# Design review: a minibinder for a DegV family protein

The target is a DegV family EDD domain-containing protein from Bacillota.

Target sequence: MRCAVVTDTNSGFTKKEAEEHNVELIPMPVIIDDQTRYEGVDIDESQFYEWLTEGKKITTSQPAPGDVMKVWDDLLAQGHDAVVYIPMTSGLSNSCQTAMMLAEEYDGKVVVVDNHRISIPLQESVLKARKLADEGMDPALIKKMLEEDGLKSSIYISVNTLEYLKRGGRITPAVALIGSVLGIKPILTIQGEKLDTFSKARSMKKCKTIMIDALKKDFKDRFSDYEWKDLGVGAAGTGLSPEEIDTWVAMLQNEFPETTVRYSPLSLSIGTHTGPQAIGCAIFVK

Starting minibinder: SEMMDEFVAARKQLKAAVDDEDNPEALKQAIKNFKDFFKKYFGPNPDADKVVDLLVELLEDPDGMSFETFNTLIYLIENFFSDEELDDMYDKQN

Here is the predicted structure of the unmutated complex.
């Protein structure tokens, strides 16, 4: 059985990385001053955050159904017997549900996986799907395994400013006003099916400490039955300079020497809502 | 409006006084001025005094904030001001 593996750019794969791993990549759209641009196709991270901070009107959407189906159609026409599609977590977008509805037209040849992940954890799930597919595992079993394992992750995101949450209507005017006066930097988490508030601090330095301590606690509590060979730690951020990336990765790597910490930027879709200078990390079952 | 300008000015004075750790008398004066602002526009009101006291508590918290304290402050602020007034205050301070 020839099985294609597909994900979206919320995985953090570049086009080159996806090609190297034999993974098909659907670029997430962002709408900038009423023009649709596609992550990694006609807009990059640097230009995006320049426009976002200049105040351009930016909104997000799921991939157009026709675009998703065209990718699947092309892969099946290339001789693949099945497609395993692993979009970003259903907790942040309806794109997974939409894809599941579209897949009903494919007589079981397209299997959509709700992995509940983004960034490095999602990349690792996609690579696992690629390996299992190459070993000949049935796509329905791949789906079942990845959906079960996907929930075994703790993702934390610190937001540097409330401005973009305010623009997106995700916080009330009172929260925006008082939070900005206090210098609040919220820390959000995804540990299951939804995004939740985890904590807050008044500096990103403290946010980093809180998130690292949260990963250590999760290792002891949530993941107490796992060994480091089965666990990963990832780093993420929005619009970070190379120096900022190196600093953040080094902090995590020093605290988790048993694994190799990898960095991937958060998608432009996520960055629309967090703004630049957000930082993220995760601990997850591989 | 005049009220929103006065709010922003009182709030900025309070923040500056909290940040000036070597001048506790400036903090006492900023607290009094902000409580006087509320008395001017809303009359004597223990909830107004509580708004100022909770804001000081949160401003002085070096590394962490109680969700309970923050949510109480938000609730009280929302009882004094409309969303439109709060948006205007946000824009004036930024």
């Amino acid at each position: 059985m020839r099985c294609a593996v597909v994900t979206d750019t919320n995985s953090g794969f570049t086009k080159k990385e996806a090609e190297e791993h034999n993974v098909e990549l659907i670029p997430m759209p962002v709408i900038i001053d009423d023009q649709t641009r596609y992550e990694g196709v006609d807009i990059d991270e640097s230009q995006f955050y320049e426009w976002l901070t200049e105040g351009k009107k930016i909104t997000t959407s799921q991939p157009a159904p026709g675009d998703v189906m065209k990718v699947w159609d092309d892969l099946l026409a290339q001789g693949h017997d099945a497609v395993v599609y692993i979009p970003m977590t259903s907790g942040l977008s309806n794109s997974c549900q939409t894809a599941m509805m579209l897949a009903e037209e494919y007589d079981g040849k397209v299997v959509v996986v709700d992995n509940h992940r983004i960034s490095i954890p999602l990349q690792e799930s996609v690579l696992k799907a690629r390996k299992l597919a190459d070993e000949g595992m049935d796509p329905a079993l791949i789906k079942k395994m990845l959906e079960e394992d996907g929930l075994k992750s703790s993702i934390y995101i610190s937001v540097n400013t409330l401005e973009y949450l305010k623009r997106g209507g995700r916080i009330t005017p009172a929260v925006a006003l008082i939070g900005s006066v206090l210098g609040i930097k919220p820390i959000l988490t995804i540990q299951g099916e939804k995004l939740d508030t985890f904590s807050k601090a008044r500096s990103m330095k403290k946010c980093k400490t809180i998130m690292i301590d949260a990963l250590k606690k999760d290792f002891k509590d949530r993941f107490s039955d796992y060994e480091w060979k089965d666990l990963g730690v990832g780093a993420a951020g929005t619009g970070l300079s190379p120096e900022e990336i190196d600093t953040w990765v080094a902090m995590l790597q020093n605290e988790f020497p048993e694994t190799t910490v990898r960095y991937s930027p958060l998608s432009l879709s996520i960055g629309t809502h967090t703004g630049p200078q957000a930082i993220g990390c995760a601990i997850f079952v591989k | 409006s005049e009220m929103m300008d006065e709010f922003v000015a009182a709030r900025k004075q309070l923040k500056a006084a909290v940040d000036d750790e070597d001048n506790p008398e400036a903090l006492k004066q900023a607290i009094k001025n902000f409580k006087d602002f509320f008395k001017k526009y809303f009359g004597p009101n223990p909830d107004a005094d509580k708004v100022v006291d909770l804001l000081v508590e949160l401003l002085e918290d070096p590394d962490g904030m109680s969700f309970e304290t923050f949510n109480t402050l938000i609730y009280l602020i929302e009882n004094f001001f409309s969303d439109e007034e709060l948006d205007d205050m946000y824009d004036k301070q930024n």

Every structure and effect described here came from a prediction model, and no binding was measured.

## 1. Leu58→Lys and Asp61→Ser

Binder Leu58, in helix 3, rested on target Leu182, and Asp61, in the following loop, made a backbone hydrogen bond to target Arg202. With both changed, the modelled interface deteriorated, and the starting design remained the current lead. Both contacts survived, and Lys58 added a backbone hydrogen bond to Arg202. Extra positive charge near that arginine may have been the cost.

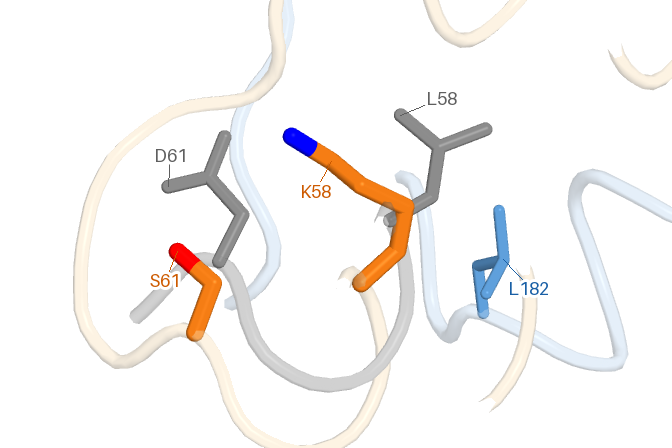
Leu58→Lys and Asp61→Ser with target Leu182; old side chains are gray, new ones orange and target residues blue. Only one of the repeated predictions is pictured each time, with dashes for its possible hydrogen bonds; the description keeps to bonds found in a majority of the models.

## 2. Asp63→Ala and Met89→Glu

The binder's loop residue Asp63 formed a salt bridge with target Lys206, while Met89, in helix 5, lay against target Leu177. The modelled interface improved, and this mutant became the current lead. Ala63 gave up the salt bridge but bonded backbone to backbone with target Lys200, and Glu89 still touched Leu177. Binder Leu14, Val18 and Leu55 also gained hydrophobic contacts, suggesting that the whole binder had settled differently.

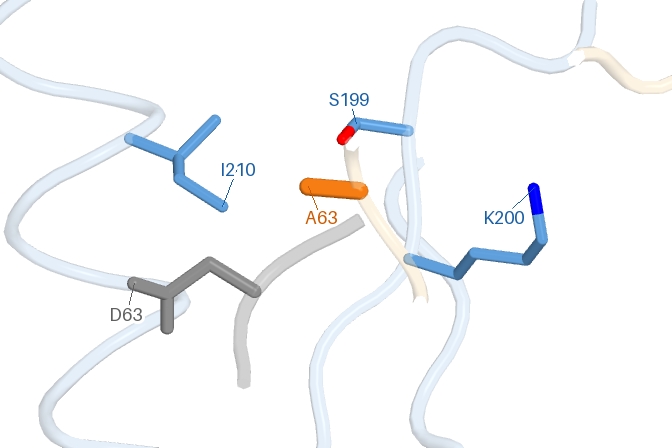
Asp63→Ala, overlaid on the mutant's pose, with target Ser199, Lys200 and Ile210.

## 3. Leu58→Met and Leu59→Ala

In the current lead, Leu58 touched target Leu182, Ile184 and Lys200. Its neighbour Leu59 leaned on target Arg202 and made a backbone hydrogen bond to it. The pair was predicted to be very harmful and was dropped. Met58 touched target Val181 and Leu182, Ala59 made no lasting contact, and binder Pro62 lost its hydrogen bond to Lys200. The leucines probably helped position the adjoining loop.

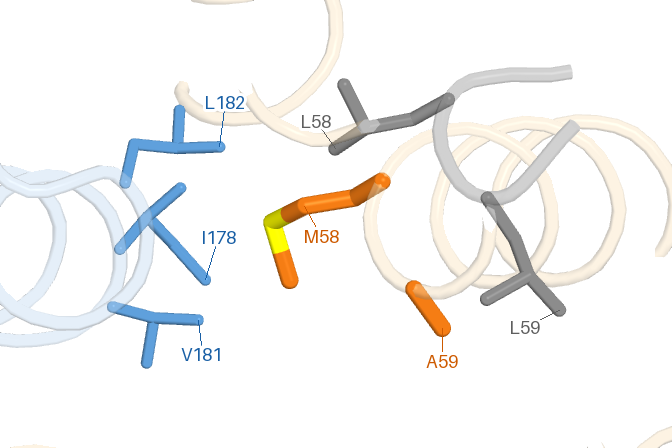
Leu58→Met and Leu59→Ala, overlaid on the mutant's pose, with target Ile178, Val181 and Leu182.

## 4. Val18→Ser and Phe67→Asp

Binder Val18, in helix 1, met target Leu182, and Phe67, in helix 4, covered the target strand from Thr197 to Lys200. The modelled interface deteriorated sharply, so the lead stood. Ser18 only grazed target Arg202, and Asp67 kept just a hydrogen bond to Thr197. Binder Phe7 and Leu14 lost contacts too, so shedding nonpolar packing at two sites without replacement may explain the result.

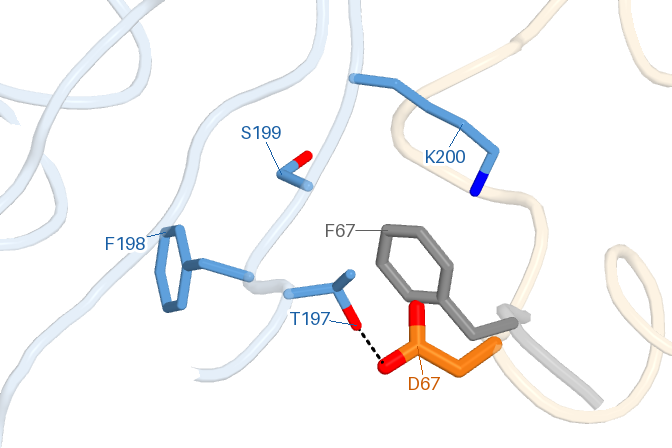
Phe67→Asp beside target Thr197, Phe198, Ser199 and Lys200.

## 5. Phe70→Ala and Glu78→Asp

Both changes fell in binder helix 4, where Phe70 contacted target Val175 and Lys200, and Glu78 hydrogen-bonded to target Thr172 and touched Ala174. The prediction was strongly harmful, and neither change was kept. The mutant could not be placed reliably on the target. Removing the ring plausibly left a hydrophobic gap, though the shorter acid may have contributed.

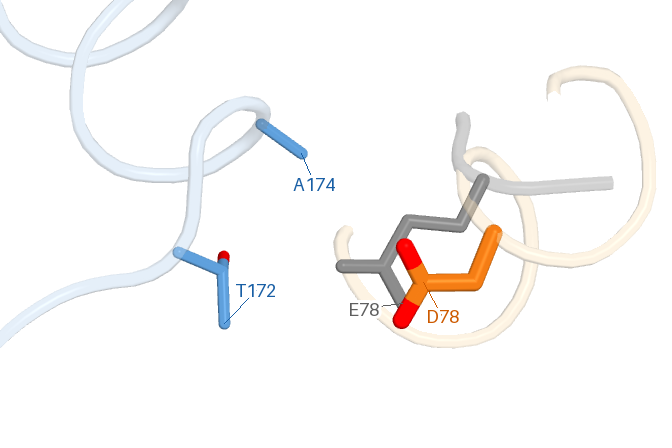
Glu78→Asp, overlaid on the current lead's pose, with target Thr172 and Ala174.

## 6. Arg11→Lys and Glu89→Tyr

Arg11, in binder helix 1, lay on target Val181, and Glu89 on target Leu177. A large deterioration of the modelled interface left the lead unchanged. Lys11 touched target Ile178 and Val181, Tyr89 scarcely reached Leu177, and binder Phe7, Leu14 and Val18 lost contacts. Lysine's charge may have sat poorly on this nonpolar patch, but tyrosine's share could not be separated.

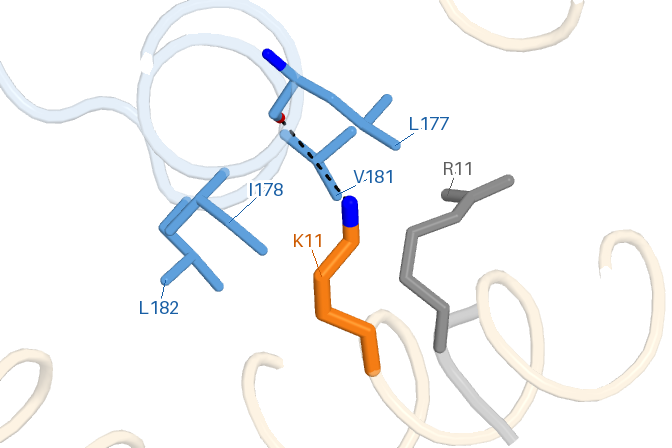
Arg11→Lys, overlaid on the mutant's pose, with target Leu177, Ile178, Val181 and Leu182.

## 7. Met65→Tyr and Phe67→Tyr

Met65, in the binder's loop, made a backbone hydrogen bond to target Lys200, beside the strand that Phe67 covered. This mutant was predicted to be very harmful and was set aside. Tyr65 pressed on target Ile184 and Lys200 without that bond, and Tyr67 touched only Lys200. The added bulk may have pushed the loop out of position.

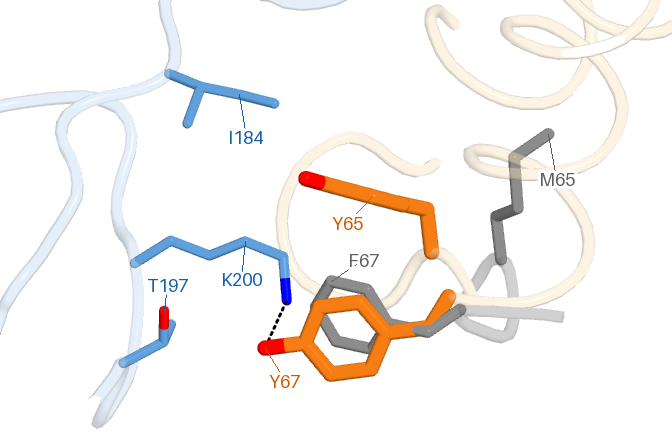
Met65→Tyr and Phe67→Tyr, overlaid on the mutant's pose, with target Ile184, Thr197 and Lys200.

## 8. Arg11→Leu and Phe67→Asn

Binder Arg11 still rested on target Val181, and Phe67 on target Thr197 through Lys200. Together the changes were predicted to be helpful, and the mutant took over as the current lead. Leu11 nestled among target Ile178, Val181 and Leu182, where an uncharged aliphatic side chain is a natural match. Asn67 touched Thr197 and hydrogen-bonded to its backbone, which aspartate's charged group cannot do as a donor. Neither change was tested alone, but the ring at 67 was evidently dispensable in this pairing.

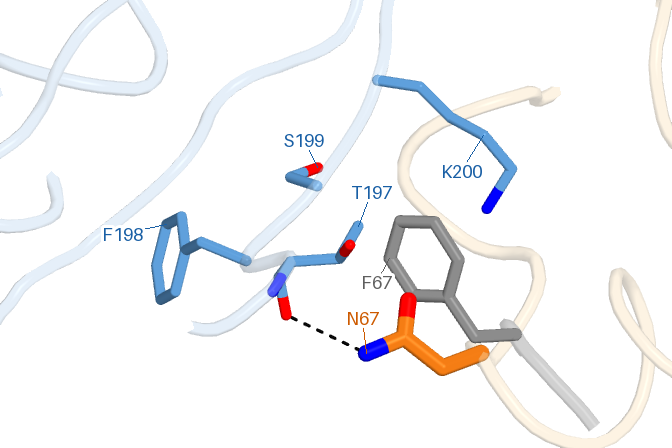
Phe67→Asn beside target Thr197, Phe198, Ser199 and Lys200.

## 9. Leu59→Tyr and Met65→Trp

Binder Leu59 now touched target Leu182 and Arg202, and Met65 touched target Lys200; each also made a backbone hydrogen bond, to Arg202 and Lys200 respectively. The modelled interface deteriorated, and the lead was retained. Tyr59 preserved leucine's contacts, but Trp65 kept only its hydrogen bond, and binder Pro62 lost its bond to Lys200. As in mutant 7, a large ring may have disturbed the loop.

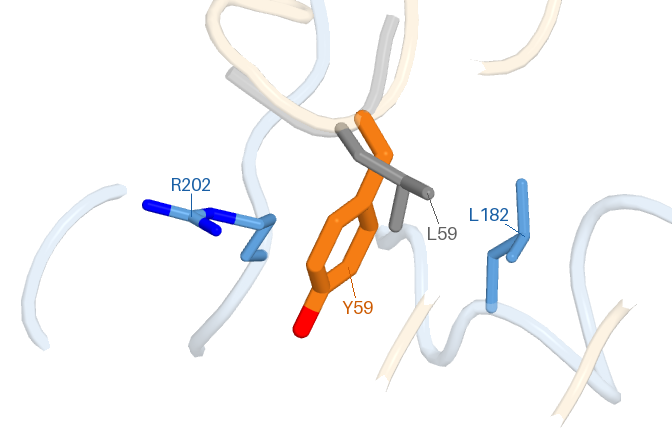
Leu59→Tyr with target Leu182 and Arg202.

## 10. Asp83→Lys and Leu86→Phe

In binder helix 5, Asp83 touched target Pro173, and Leu86 touched Pro173 and Ala174. The changes were predicted to be harmless but no better, so the lead stayed. Lys83 kept its contact, as might be expected beside an uncharged proline. Phe86 also reached target Leu177, perhaps offset by contacts lost at binder Ile74 and Tyr90.

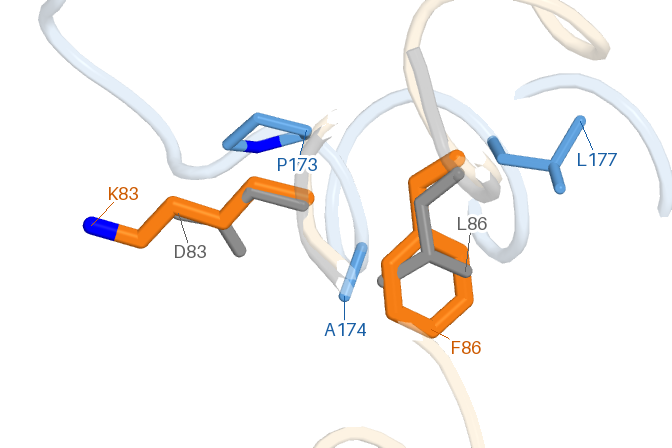
Asp83→Lys and Leu86→Phe with target Pro173, Ala174 and Leu177.

## 11. Lys15→Trp and Ile74→Val

Lys15, in binder helix 1, lay on target Leu182 near the like charge of Arg202. Ile74, in helix 4, contacted target Ala174 and Val175. The pair was predicted to be harmful and was not adopted. Trp15 merely brushed target Val181, Leu182 and Arg202, while Val74 lost Ala174. Poorer packing probably outweighed any relief from charge repulsion.

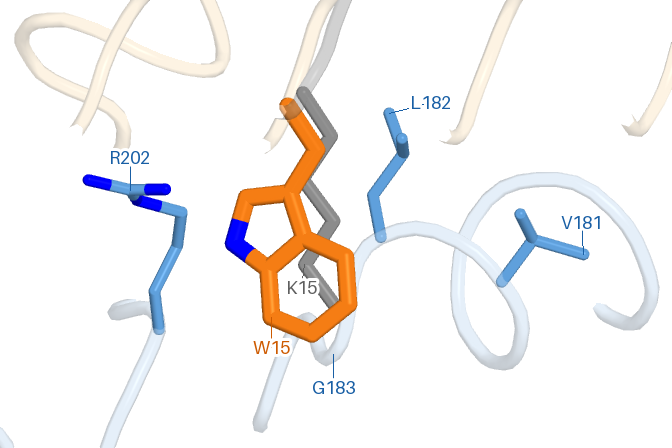
Lys15→Trp with target Val181, Leu182, Gly183 and Arg202.

## 12. Lys15→Phe and Pro62→Glu

Binder Lys15 touched target Leu182, while Pro62 sat against target Lys200, Ala201 and Arg202, with a backbone hydrogen bond to Lys200. The modelled interface deteriorated severely, and the lead held. No dependable binding pose emerged. Proline's rigidity may have shaped the loop, although a ring at 15 had also featured in the previous setback.

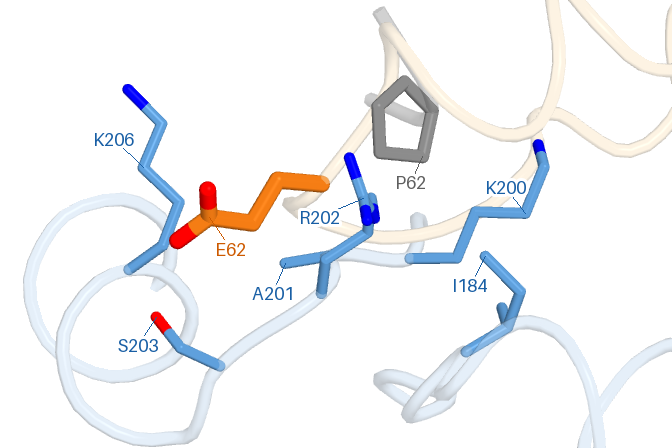
Pro62→Glu, overlaid on the current lead's pose, with target Lys200, Ala201, Arg202 and their neighbours.

## 13. Phe7→Met and Glu78→Lys

Phe7, in binder helix 1, touched target Leu177 and Ile178, and Glu78 met target Thr172 and Ala174. The modelled interface was essentially unchanged, as was the lead. Met7 made only faint contact with Leu177, and Lys78 kept Ala174 but lost the Thr172 hydrogen bond. That bond therefore seemed optional, pointing to Phe70→Ala as the likelier problem in mutant 5.

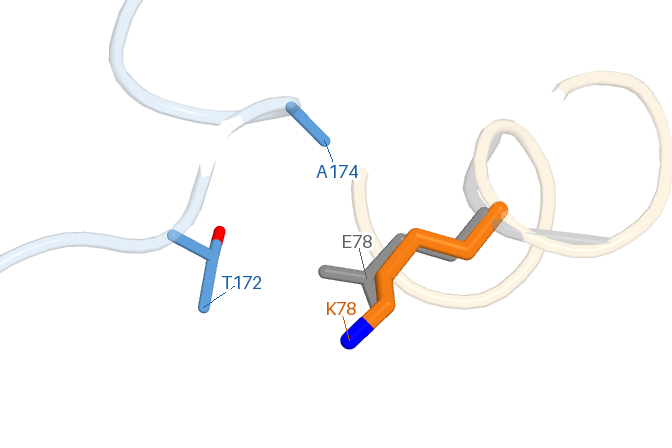
Glu78→Lys with target Thr172 and Ala174.

## 14. Glu89→Lys and Tyr90→Phe

Binder Glu89 touched target Leu177. Tyr90 hydrogen-bonded to target Glu163 and lay against Lys166, Ala176, Leu177 and Ser180. The prediction was neutral, and the lead remained. Lys89 still reached Leu177, and Phe90 touched all of tyrosine's partners without the hydrogen bond, suggesting that the hydroxyl added little.

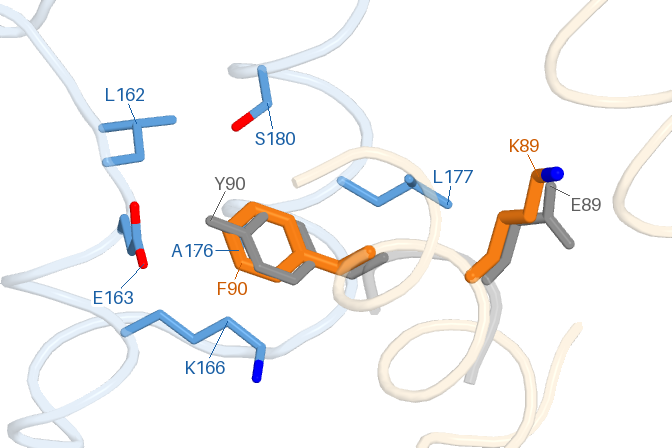
Glu89→Lys and Tyr90→Phe with target Glu163, Lys166, Ala176, Leu177 and Ser180.

## 15. Leu86→Phe and Glu89→Gln

Binder Leu86 rested on target Pro173 and Ala174, and Glu89 on Leu177. This pair was predicted to be harmless, without displacing the lead. Phe86 again gained Leu177 while binder Ile74 lost Ala174. Gln89 kept its contact, so a flexible side chain appeared to matter more than charge there.

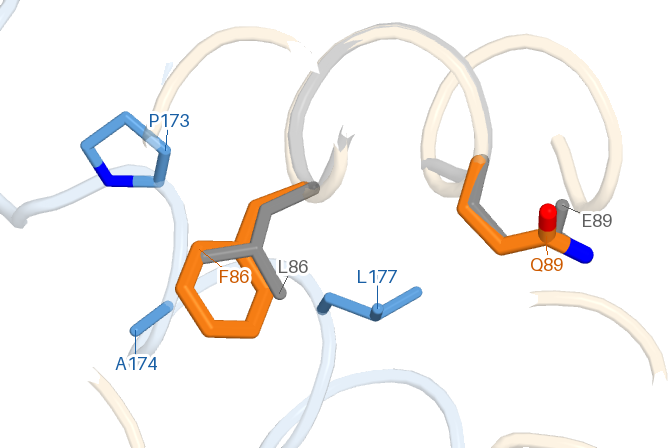
Leu86→Phe and Glu89→Gln with target Pro173, Ala174 and Leu177.

## 16. Glu68→Lys and Glu85→Gln

Binder Glu68, in helix 4, and Glu85, in helix 5, had no persistent contact with the target. The modelled interface held steady, and the lead was kept. Neither replacement engaged the target, which probably explains the indifference.

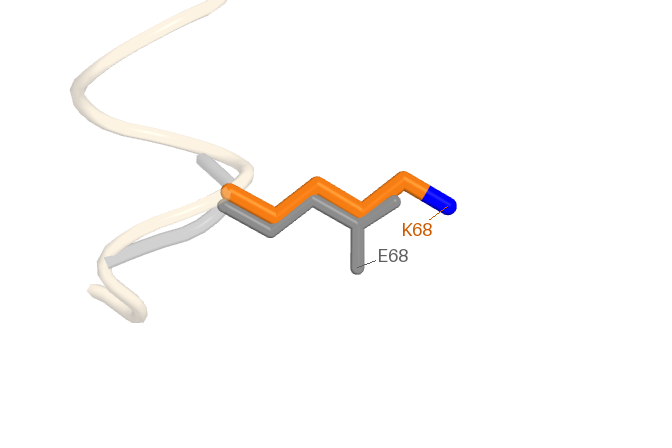
Glu68→Lys, with no target residue near enough to draw.

## The best design and what the target wants

Mutant 8 was the best overall, carrying Arg11→Leu, Asp63→Ala, Phe67→Asn and Met89→Glu. Its interface was confidently predicted and much better than the starting design's.

Final sequence: SEMMDEFVAALKQLKAAVDDEDNPEALKQAIKNFKDFFKKYFGPNPDADKVVDLLVELLEDPAGMSNETFNTLIYLIENFFSDEELDDEYDKQN

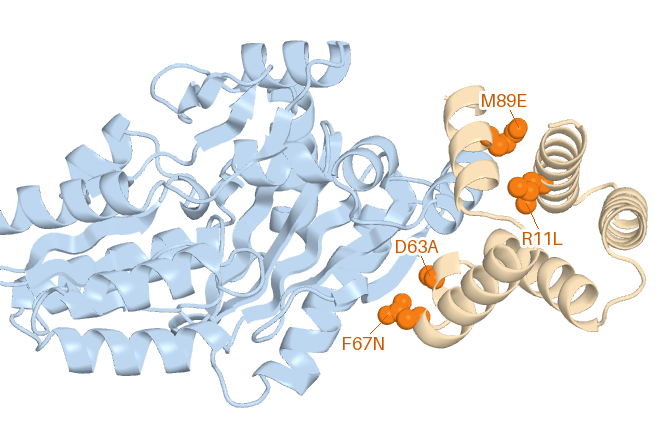
The final complex, with the target pale blue, the binder pale orange and changed side chains as orange spheres.

Because changes came in pairs, preferences at single positions remain inferences. The predictions favored nonpolar cover for the target's helical stretch from Pro173 to Leu182, supplied by binder Leu11, Phe70 and Ile74, with leucine or phenylalanine at 86 and an aromatic ring at 90. Along target Thr197 to Arg202, they favored backbone hydrogen bonds from Leu59, Pro62, Ala63 and Met65, with Leu58 packing alongside and a neutral asparagine at 67.

Binder positions 68, 78, 83, 85 and 89 tolerated changes of charge. The predictions argued against mutants that put large rings at 15 or 65, shrank 59, 70 or 74, or replaced Leu58 or Pro62.